# Reading a nanobody interface, mutant by mutant

The target is a DUF2442 domain-containing protein, or possibly one domain of it, from a Chitinophagaceae bacterium.

Target sequence: MQIQFIRAVQFSLLIKLDGRLREFNFRKIRNSEVETFSVNVCNERGDRIFFDMKKLDSSWDFTPSNLPGWIEQNKKVIRQAVEDELPNW

Starting nanobody: QVQLQESGGGLVQPGGSLRLSCAASGSDTDFRYMGWYRQPPGKQREWVATIPSDGITYYADSVKGRFAISRDNAKNTVYLQMNDLKPEDTAVYYCNAVNANVDSWGQGTQVTVSS

Backbone model:
């Protein structure tokens, strides 16, 4: 009998955006045809923002399309942070 | 194209319980994220709890262990069970529902915790 272990991929990253460190929490969605992370992050007032990152054509797409400006303007930095972390998992 | 209606707010004594409901109607109600936010008197709105479509729940530290979020996809409804209520839980509670094209908010329901 073979024993199979299913590992959850979940990690947090401190990402510097516009001079401020933000803690982004990533959880890989199981059974998704496209590699997808459920992501959340807190703004400075305590509101928590939830969105998805989906790997399409070797790039990460963010959904929904109307995210707050401080996320929209910093997608490249967020993508790079994820790409730098993924080999550890 | 989506309308959210909260219900279940009211006046309750400290230590009491309330159950909030938020029913969605309209087109495109297959929401990726549903959740609750609140605005205490004289303060800015703050996040309370979120339930994504895969069912993993998230809570603000101030409500963990006291509040429980759930959803009924057949009814397009999200619930917030609030137990062991405290005066600092007094707020207008807002429902939020999100998919790729929609980010909708309810009009809010008042919860008042007072002796």
């Amino acid at each position: 009998m073979q024993i199979q272990f299913i590992r959850a991929v979940q990690f947090s990253l401190l990402i510097k955006l516009d001079g401020r460190l933000r803690e982004f929490n990533f959880r890989k969605i199981r059974n998704s045809e496209v590699e997808t992370f459920s992501v959340n992050v807190c703004n400075e007032r305590g509101d928590r923002i939830f969105f998805d990152m989906k790997k399409l054509d070797s790039s990460w797409d963010f959904t929904p399309s109307n995210l707050p400006g401080w996320i929209e303007q910093n997608k490249k930095v967020i993508r790079q942070a994820v790409e730098d972390e993924l080999p550890n998992w | 194209q989506v309308q959210l209606q909260e219900s279940g707010g009211g006046l309750v004594q400290p230590g009491g319980s309330l159950r909030l409901s938020c029913a969605a109607s309209g087109s495109d109600t297959d929401f990726r994220y549903m959740g609750w936010y609140r605005q205490p008197p004289g303060k800015q709105r703050e996040w309370v709890a979120t339930i994504p479509s895969d069912g993993i729940t998230y809570y603000a530290d101030s409500v963990k262990g006291r509040f429980a979020i759930s959803r009924d996809n057949a009814k397009n409804t999200v619930y917030l069970q609030m137990n062991d209520l405290k005066p600092e839980d007094t707020a207008v509670y807002y429902c939020n529902a999100v998919n790729a094209n929609v980010d909708s908010w309810g009009q809010g329901t008042q919860v008042t915790v007072s002796s």

The site combines strand residues, including R27, S38, D47, R48, F50 and D52, with loop residues such as I29, G46 and P64. Numbering is sequential along each chain, with no antibody scheme.

Every structure and binding verdict here comes from computation, not experiment. Each mutant is built on the baseline, the best design so far, and compared with it.

## 1. Positions 101 and 103

Problem: Would N to Y at position 101 and D to N at 103, both in CDR3, help or hurt the interaction?

Solution: Help, the prediction says, and both enter the baseline. Position 101 has no stable contact before or after, and 103 loses a faint touch on target N66, so the contacts leave the gain unexplained.

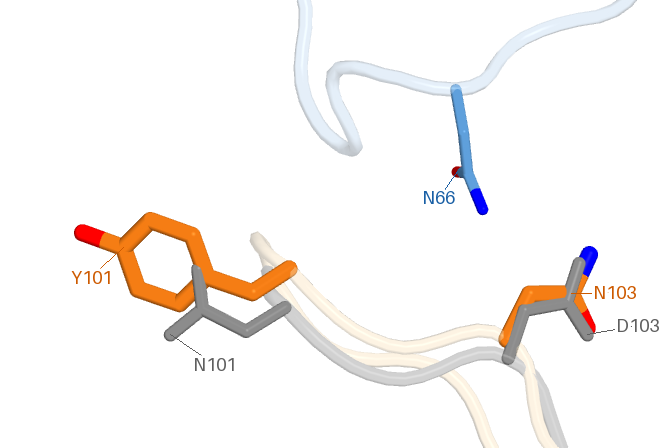
The replacements at 101 and 103 near target N66, with old side chains gray, new ones orange and target residues blue. Here and below, any dashes link polar atoms that lie close in one sampled model; only those that persist from model to model count as bonds in the text.

## 2. Positions 32 and 54

Problem: Are R to H at position 32 (CDR1) and D to Y at 54 (CDR2) bad news for binding?

Solution: Yes, predicted binding falls. Binder H32 trades a salt bridge to target D52 for a hydrogen bond. Binder Y54 lies against target R27, I29 and S38, hydrogen bonding to S38, but the salt bridge to R27 goes, as does binder Y58's hydrogen bond to it. The new contacts apparently cannot repay these losses.

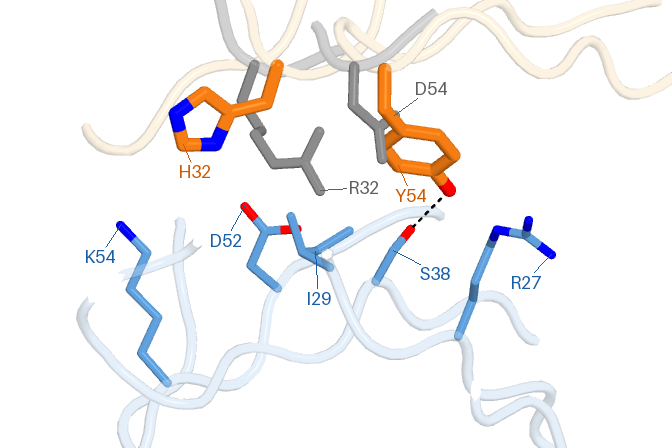
R to H at 32 and D to Y at 54, with target R27, I29, S38 and D52.

## 3. Positions 32 and 99

Problem: Claim: R to L at position 32 with N to G at 99 (CDR3) makes a better binder. Agree or disagree?

Solution: Disagree; it is computed to be about equal, so the baseline stays. Binder L32 rests on target T63, giving up the salt bridge to target D52 but also the like charge near target R27, changes that may cancel. Position 99 still only grazes target P64.

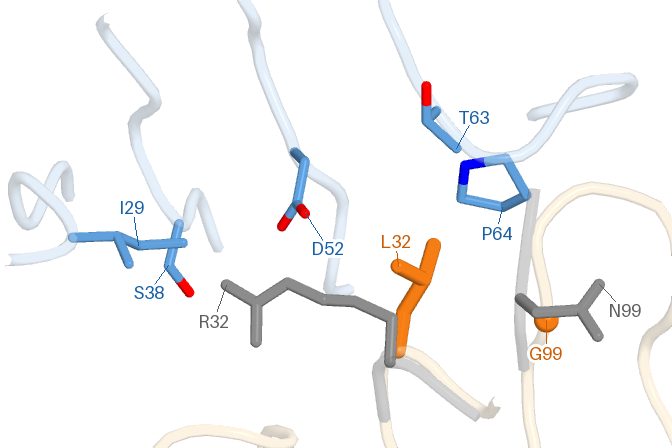
R to L at 32 and N to G at 99, with target D52, T63 and P64.

## 4. Positions 32 and 98

Problem: Do R to K at position 32 and V to Y at 98 (CDR3) raise, lower or preserve binding?

Solution: They roughly preserve predicted binding and are not kept. Lysine retains the salt bridge to target D52. Binder Y98 still meets target P64 and adds a hydrogen bond to target F50's backbone. The framework gains a hydrogen bond to target R45 but loses its bonds to target D47 and R48, perhaps an even trade.

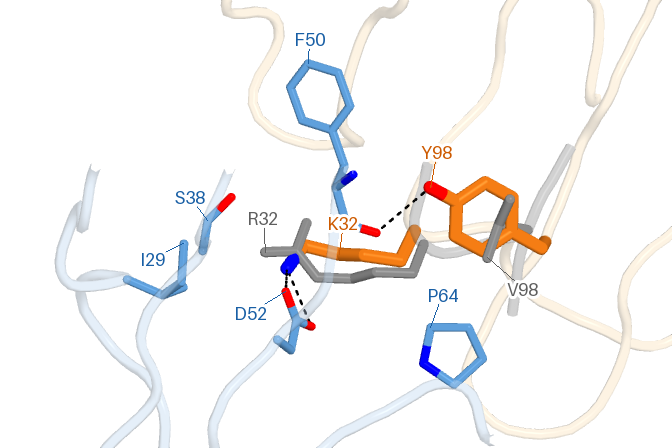
R to K at 32 and V to Y at 98, with target F50, D52 and P64.

## 5. Position 101

Problem: Does Y to A at position 101 compromise binding?

Solution: No, it about matches the baseline in the prediction, and tyrosine stays. Neither residue holds a lasting contact, so the ring seems dispensable.

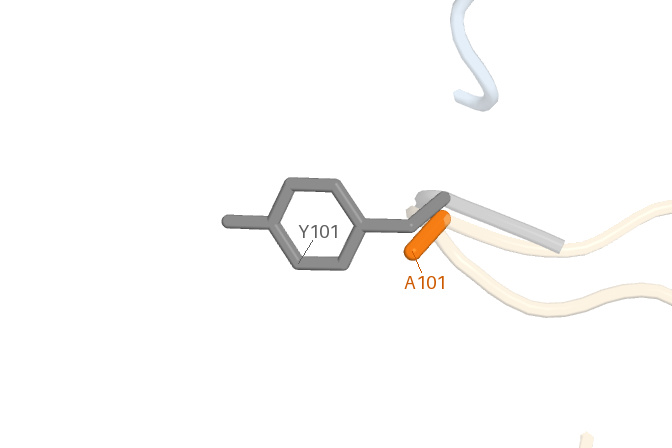
Y to A at 101, with no target residue near enough to draw.

## 6. Positions 50 and 98

Problem: Would T to I at position 50 (CDR2) and V to A at 98 help or hurt?

Solution: Hurt, and badly, in the model. The two positions still touch target F50 and P64 respectively, while binder R45 loses its salt bridge to target D47. Isoleucine may crowd the ring, or alanine may cover the proline poorly; this pair cannot tell us which.

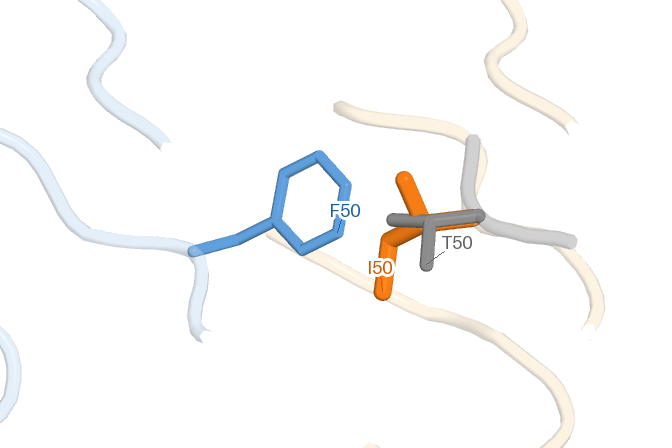
T to I at 50, with target F50.

## 7. Positions 32 and 50

Problem: What about R to M at position 32 with T to I at 50: is that bad news?

Solution: Yes, predicted binding is far worse. No reliable pose emerges, so we cannot trace what becomes of the contacts with target D52 and F50. Isoleucine at 50 is shared with the previous mutant, making it a suspect, though it is never tested alone.

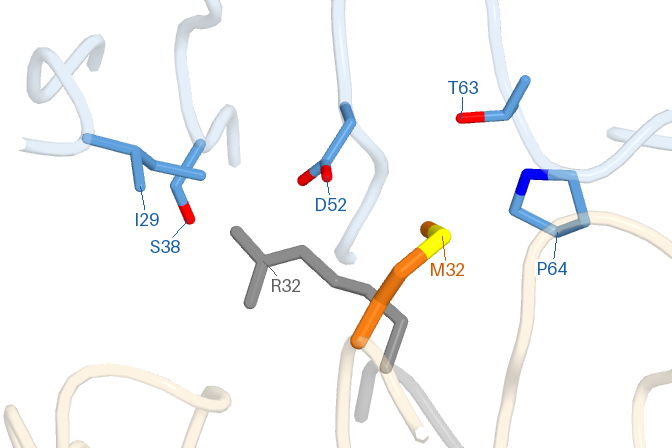
R to M at 32, with target S38, D52 and T63.

## 8. Positions 58 and 98

Problem: Claim: Y to F at position 58 (CDR2) with V to Q at 98 beats the baseline. Agree or disagree?

Solution: Disagree; it is expected to bind worse. Binder F58 lies against target R27 and F50 but cannot hydrogen bond to the arginine. Binder Q98 swaps packing against target P64 for a hydrogen bond to target F50's backbone. Either loss could matter.

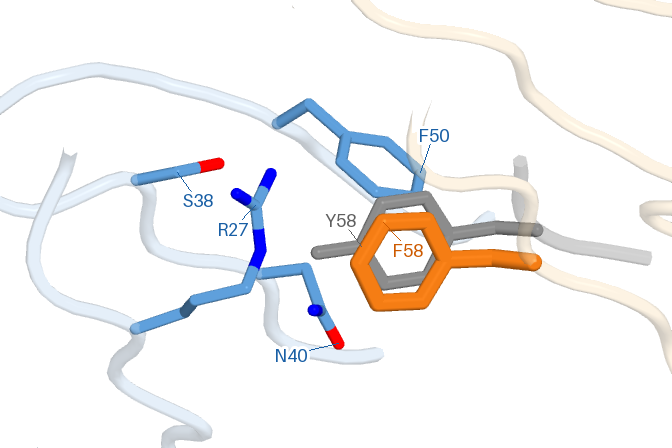
Y to F at 58, with target R27, S38, N40 and F50.

## 9. Position 58

Problem: Does Y to F at position 58, by itself, raise, lower or preserve binding?

Solution: It lowers predicted binding. The ring still meets target F50, but the hydrogen bond to target R27 is gone. Since only a hydroxyl is removed, that bond probably matters.

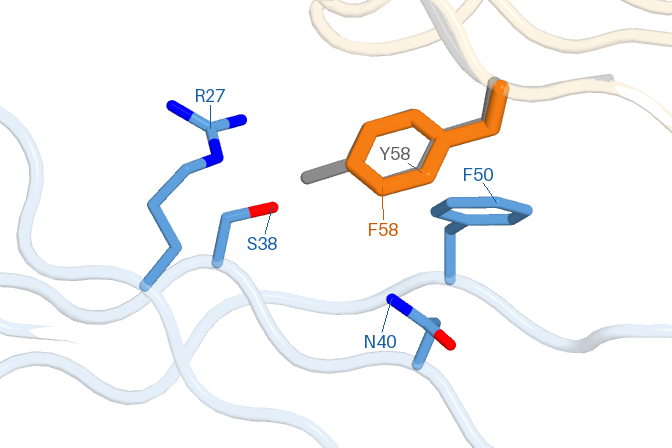
Y to F at 58 alone, with target R27 and F50.

## 10. Positions 50 and 54

Problem: Do T to L at position 50 and D to E at 54 compromise binding?

Solution: No, the computed result is about level, and the baseline stands. Glutamate keeps the salt bridge to target R27, and leucine keeps contact with target F50, so extra bulk at 50 is not always costly. The framework trades bonds as in mutant 4.

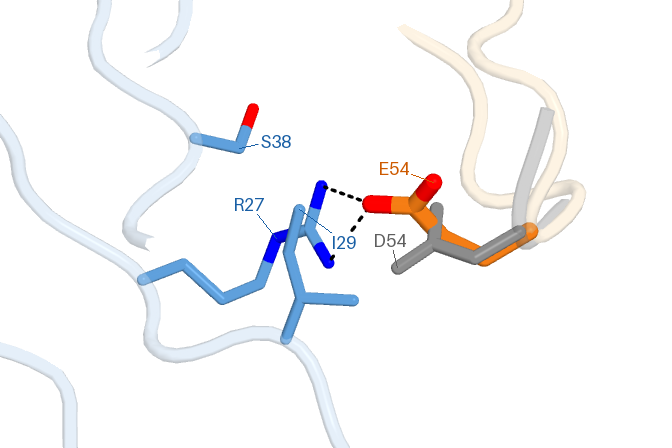
D to E at 54, with target R27, I29 and S38.

## 11. Position 54

Problem: Would D to N at position 54 help or hurt?

Solution: Hurt, by prediction. Asparagine has aspartate's size without its charge, and it merely brushes target I29. The salt bridge and binder Y58's hydrogen bond to target R27 both vanish, suggesting that the acid holds this arginine where the tyrosine can reach it.

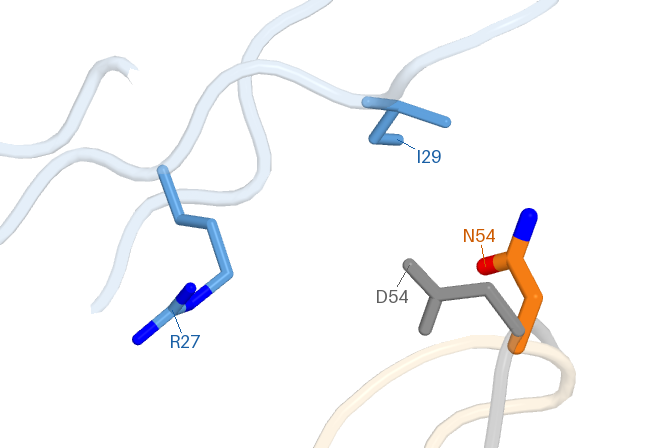
D to N at 54, with target R27 and I29.

## 12. Positions 32 and 52

Problem: Are R to V at position 32 and P to I at 52 (CDR2) bad news?

Solution: Yes, the modelled loss is large, with no trustworthy pose to inspect. Valine cannot form a salt bridge with target D52, and isoleucine adds bulk where proline just reached target R27. The cause remains unresolved.

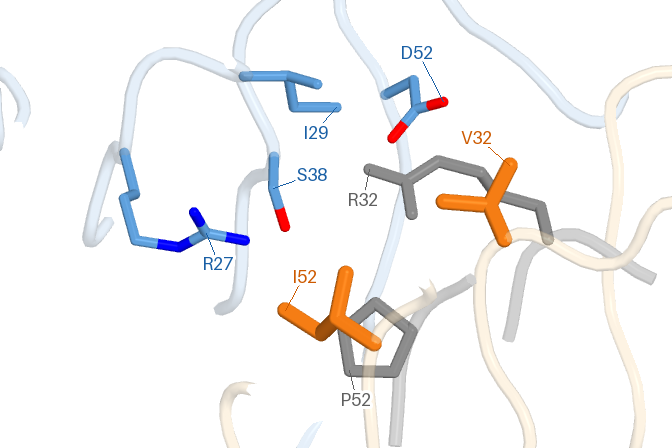
R to V at 32 and P to I at 52, with target R27 and D52.

## 13. Positions 31 and 52

Problem: Claim: F to L at position 31 (CDR1) with P to A at 52 improves binding. Agree or disagree?

Solution: Agree, it is predicted to bind better, and both join the baseline. Position 31 still has no stable contact, and 52 still skims target R27. The backbone of binder Y101 gains a hydrogen bond to target S65. The loops may settle differently, but neither replacement earns individual credit.

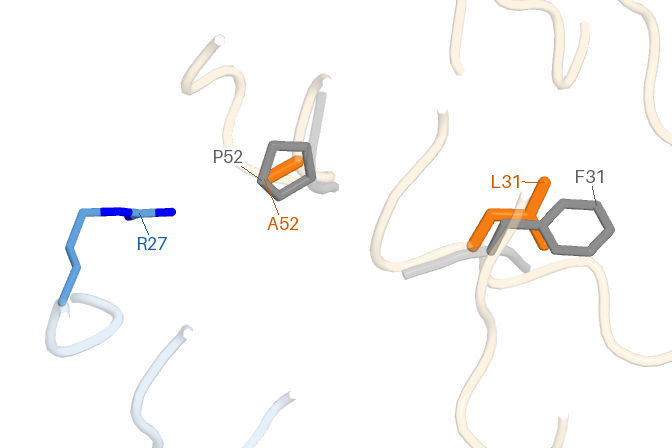
F to L at 31 and P to A at 52, with target R27.

## 14. Positions 50 and 56

Problem: Do T to Y at position 50 and I to L at 56 (CDR2) raise, lower or preserve binding?

Solution: They sharply lower computed binding. The positions still meet target F50 and R27 respectively, but binder Y37 loses its hydrogen bond to target R48's backbone. Mutant 10 survives that same loss, so a poor fit of the new side chains may be the larger problem.

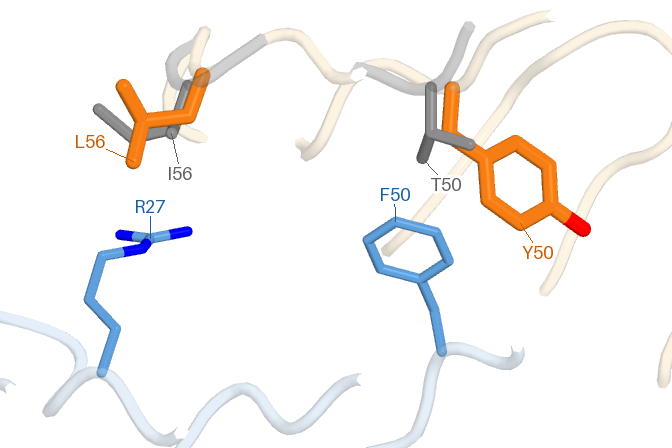
T to Y at 50 and I to L at 56, with target R27 and F50.

## 15. Positions 33 and 100

Problem: Do Y to F at position 33 (CDR1) and A to G at 100 (CDR3) compromise binding?

Solution: Yes, severely, in the prediction. Binder F33 still lies against target F50, F51 and D52 but loses the hydrogen bonds to S38, D52 and the F51 backbone. Binder G100 loses just a light touch on target S65. The missing hydroxyl is the likelier cause, although glycine could also loosen the loop.

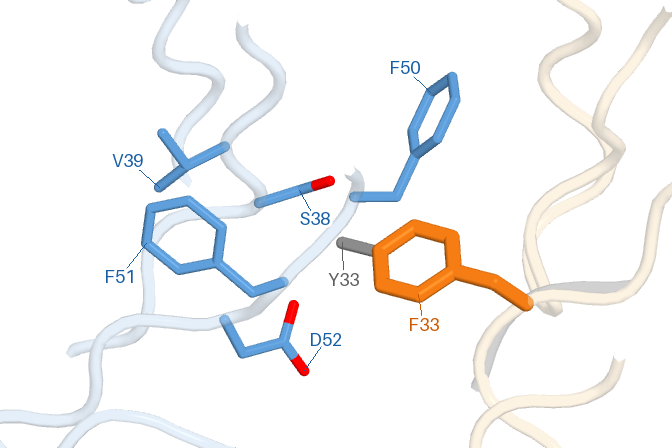
Y to F at 33, with target S38, F50, F51 and D52.

## 16. Position 98

Problem: Would V to I at position 98 help or hurt?

Solution: Help, the model says, and isoleucine enters the baseline. One carbon larger, it reaches target F50 as well as P64, plausibly filling a nonpolar gap. Binder W47 gains a backbone hydrogen bond with target G46, while binder Y101 loses its bond to target S65.

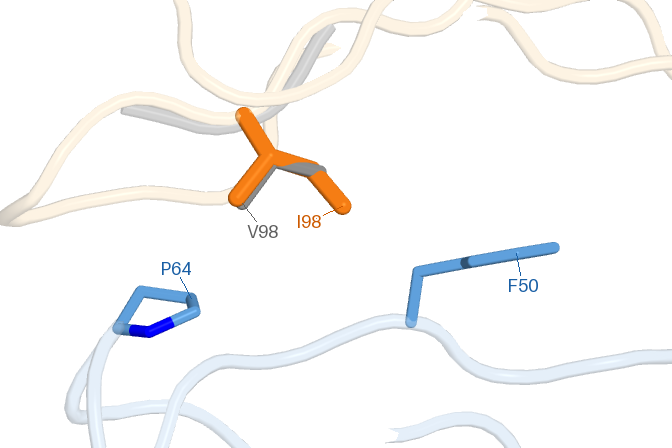
V to I at 98, with target F50 and P64.

## 17. Positions 54 and 99

Problem: Are D to R at position 54 and N to W at 99 bad news?

Solution: Yes, predicted binding drops steeply. Binder R54 rests on target I29, and the salt bridge to target R27 disappears. So do binder Y58's hydrogen bond to that arginine and binder W47's to target G46. Binder W99 hardly reaches target P64. Charge reversal is the probable cause, though it is not isolated.

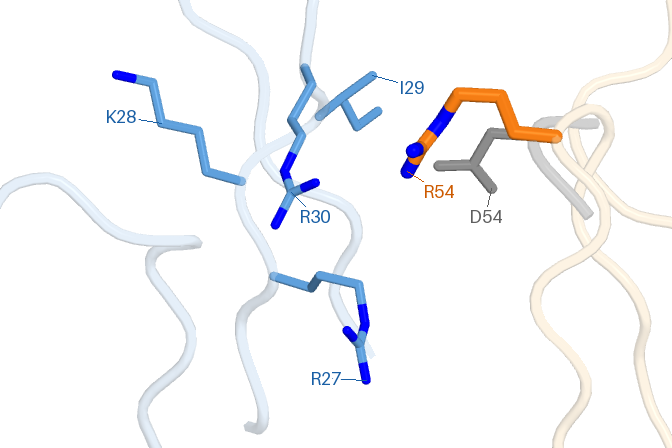
D to R at 54, with target R27, K28, I29 and R30.

## What this target wants

The best design is mutant 16, carrying L31, A52, I98, Y101 and N103. Its modelled interface is confident, and its predicted binding is far better than the starting design's.

Final sequence: QVQLQESGGGLVQPGGSLRLSCAASGSDTDLRYMGWYRQPPGKQREWVATIASDGITYYADSVKGRFAISRDNAKNTVYLQMNDLKPEDTAVYYCNAINAYVNSWGQGTQVTVSS

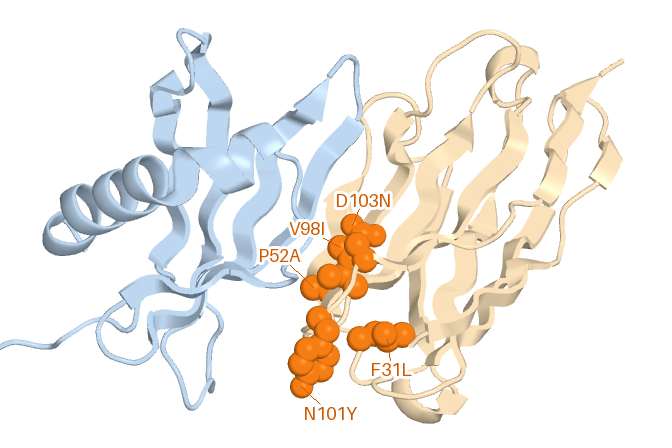
The final complex, with the target pale blue, the binder pale orange and side chains that differ from the start as orange spheres.

The predictions favor an acid at binder position 54 and tyrosine at 58, both engaging target R27. They favor tyrosine at 33, bonding to target S38, D52 and the F51 backbone, and isoleucine at 98, spanning target F50 and P64. Binder T50, I56 and framework W47 supply further packing. Binder R32 pairs with target D52, though mutants carrying lysine or leucine there hold level.

The predictions argue against removing the negative charge at 54 or the hydroxyl at 58. With less certainty, because these come in pairs, they also disfavor phenylalanine at 33, isoleucine or tyrosine at 50, and isoleucine at 52.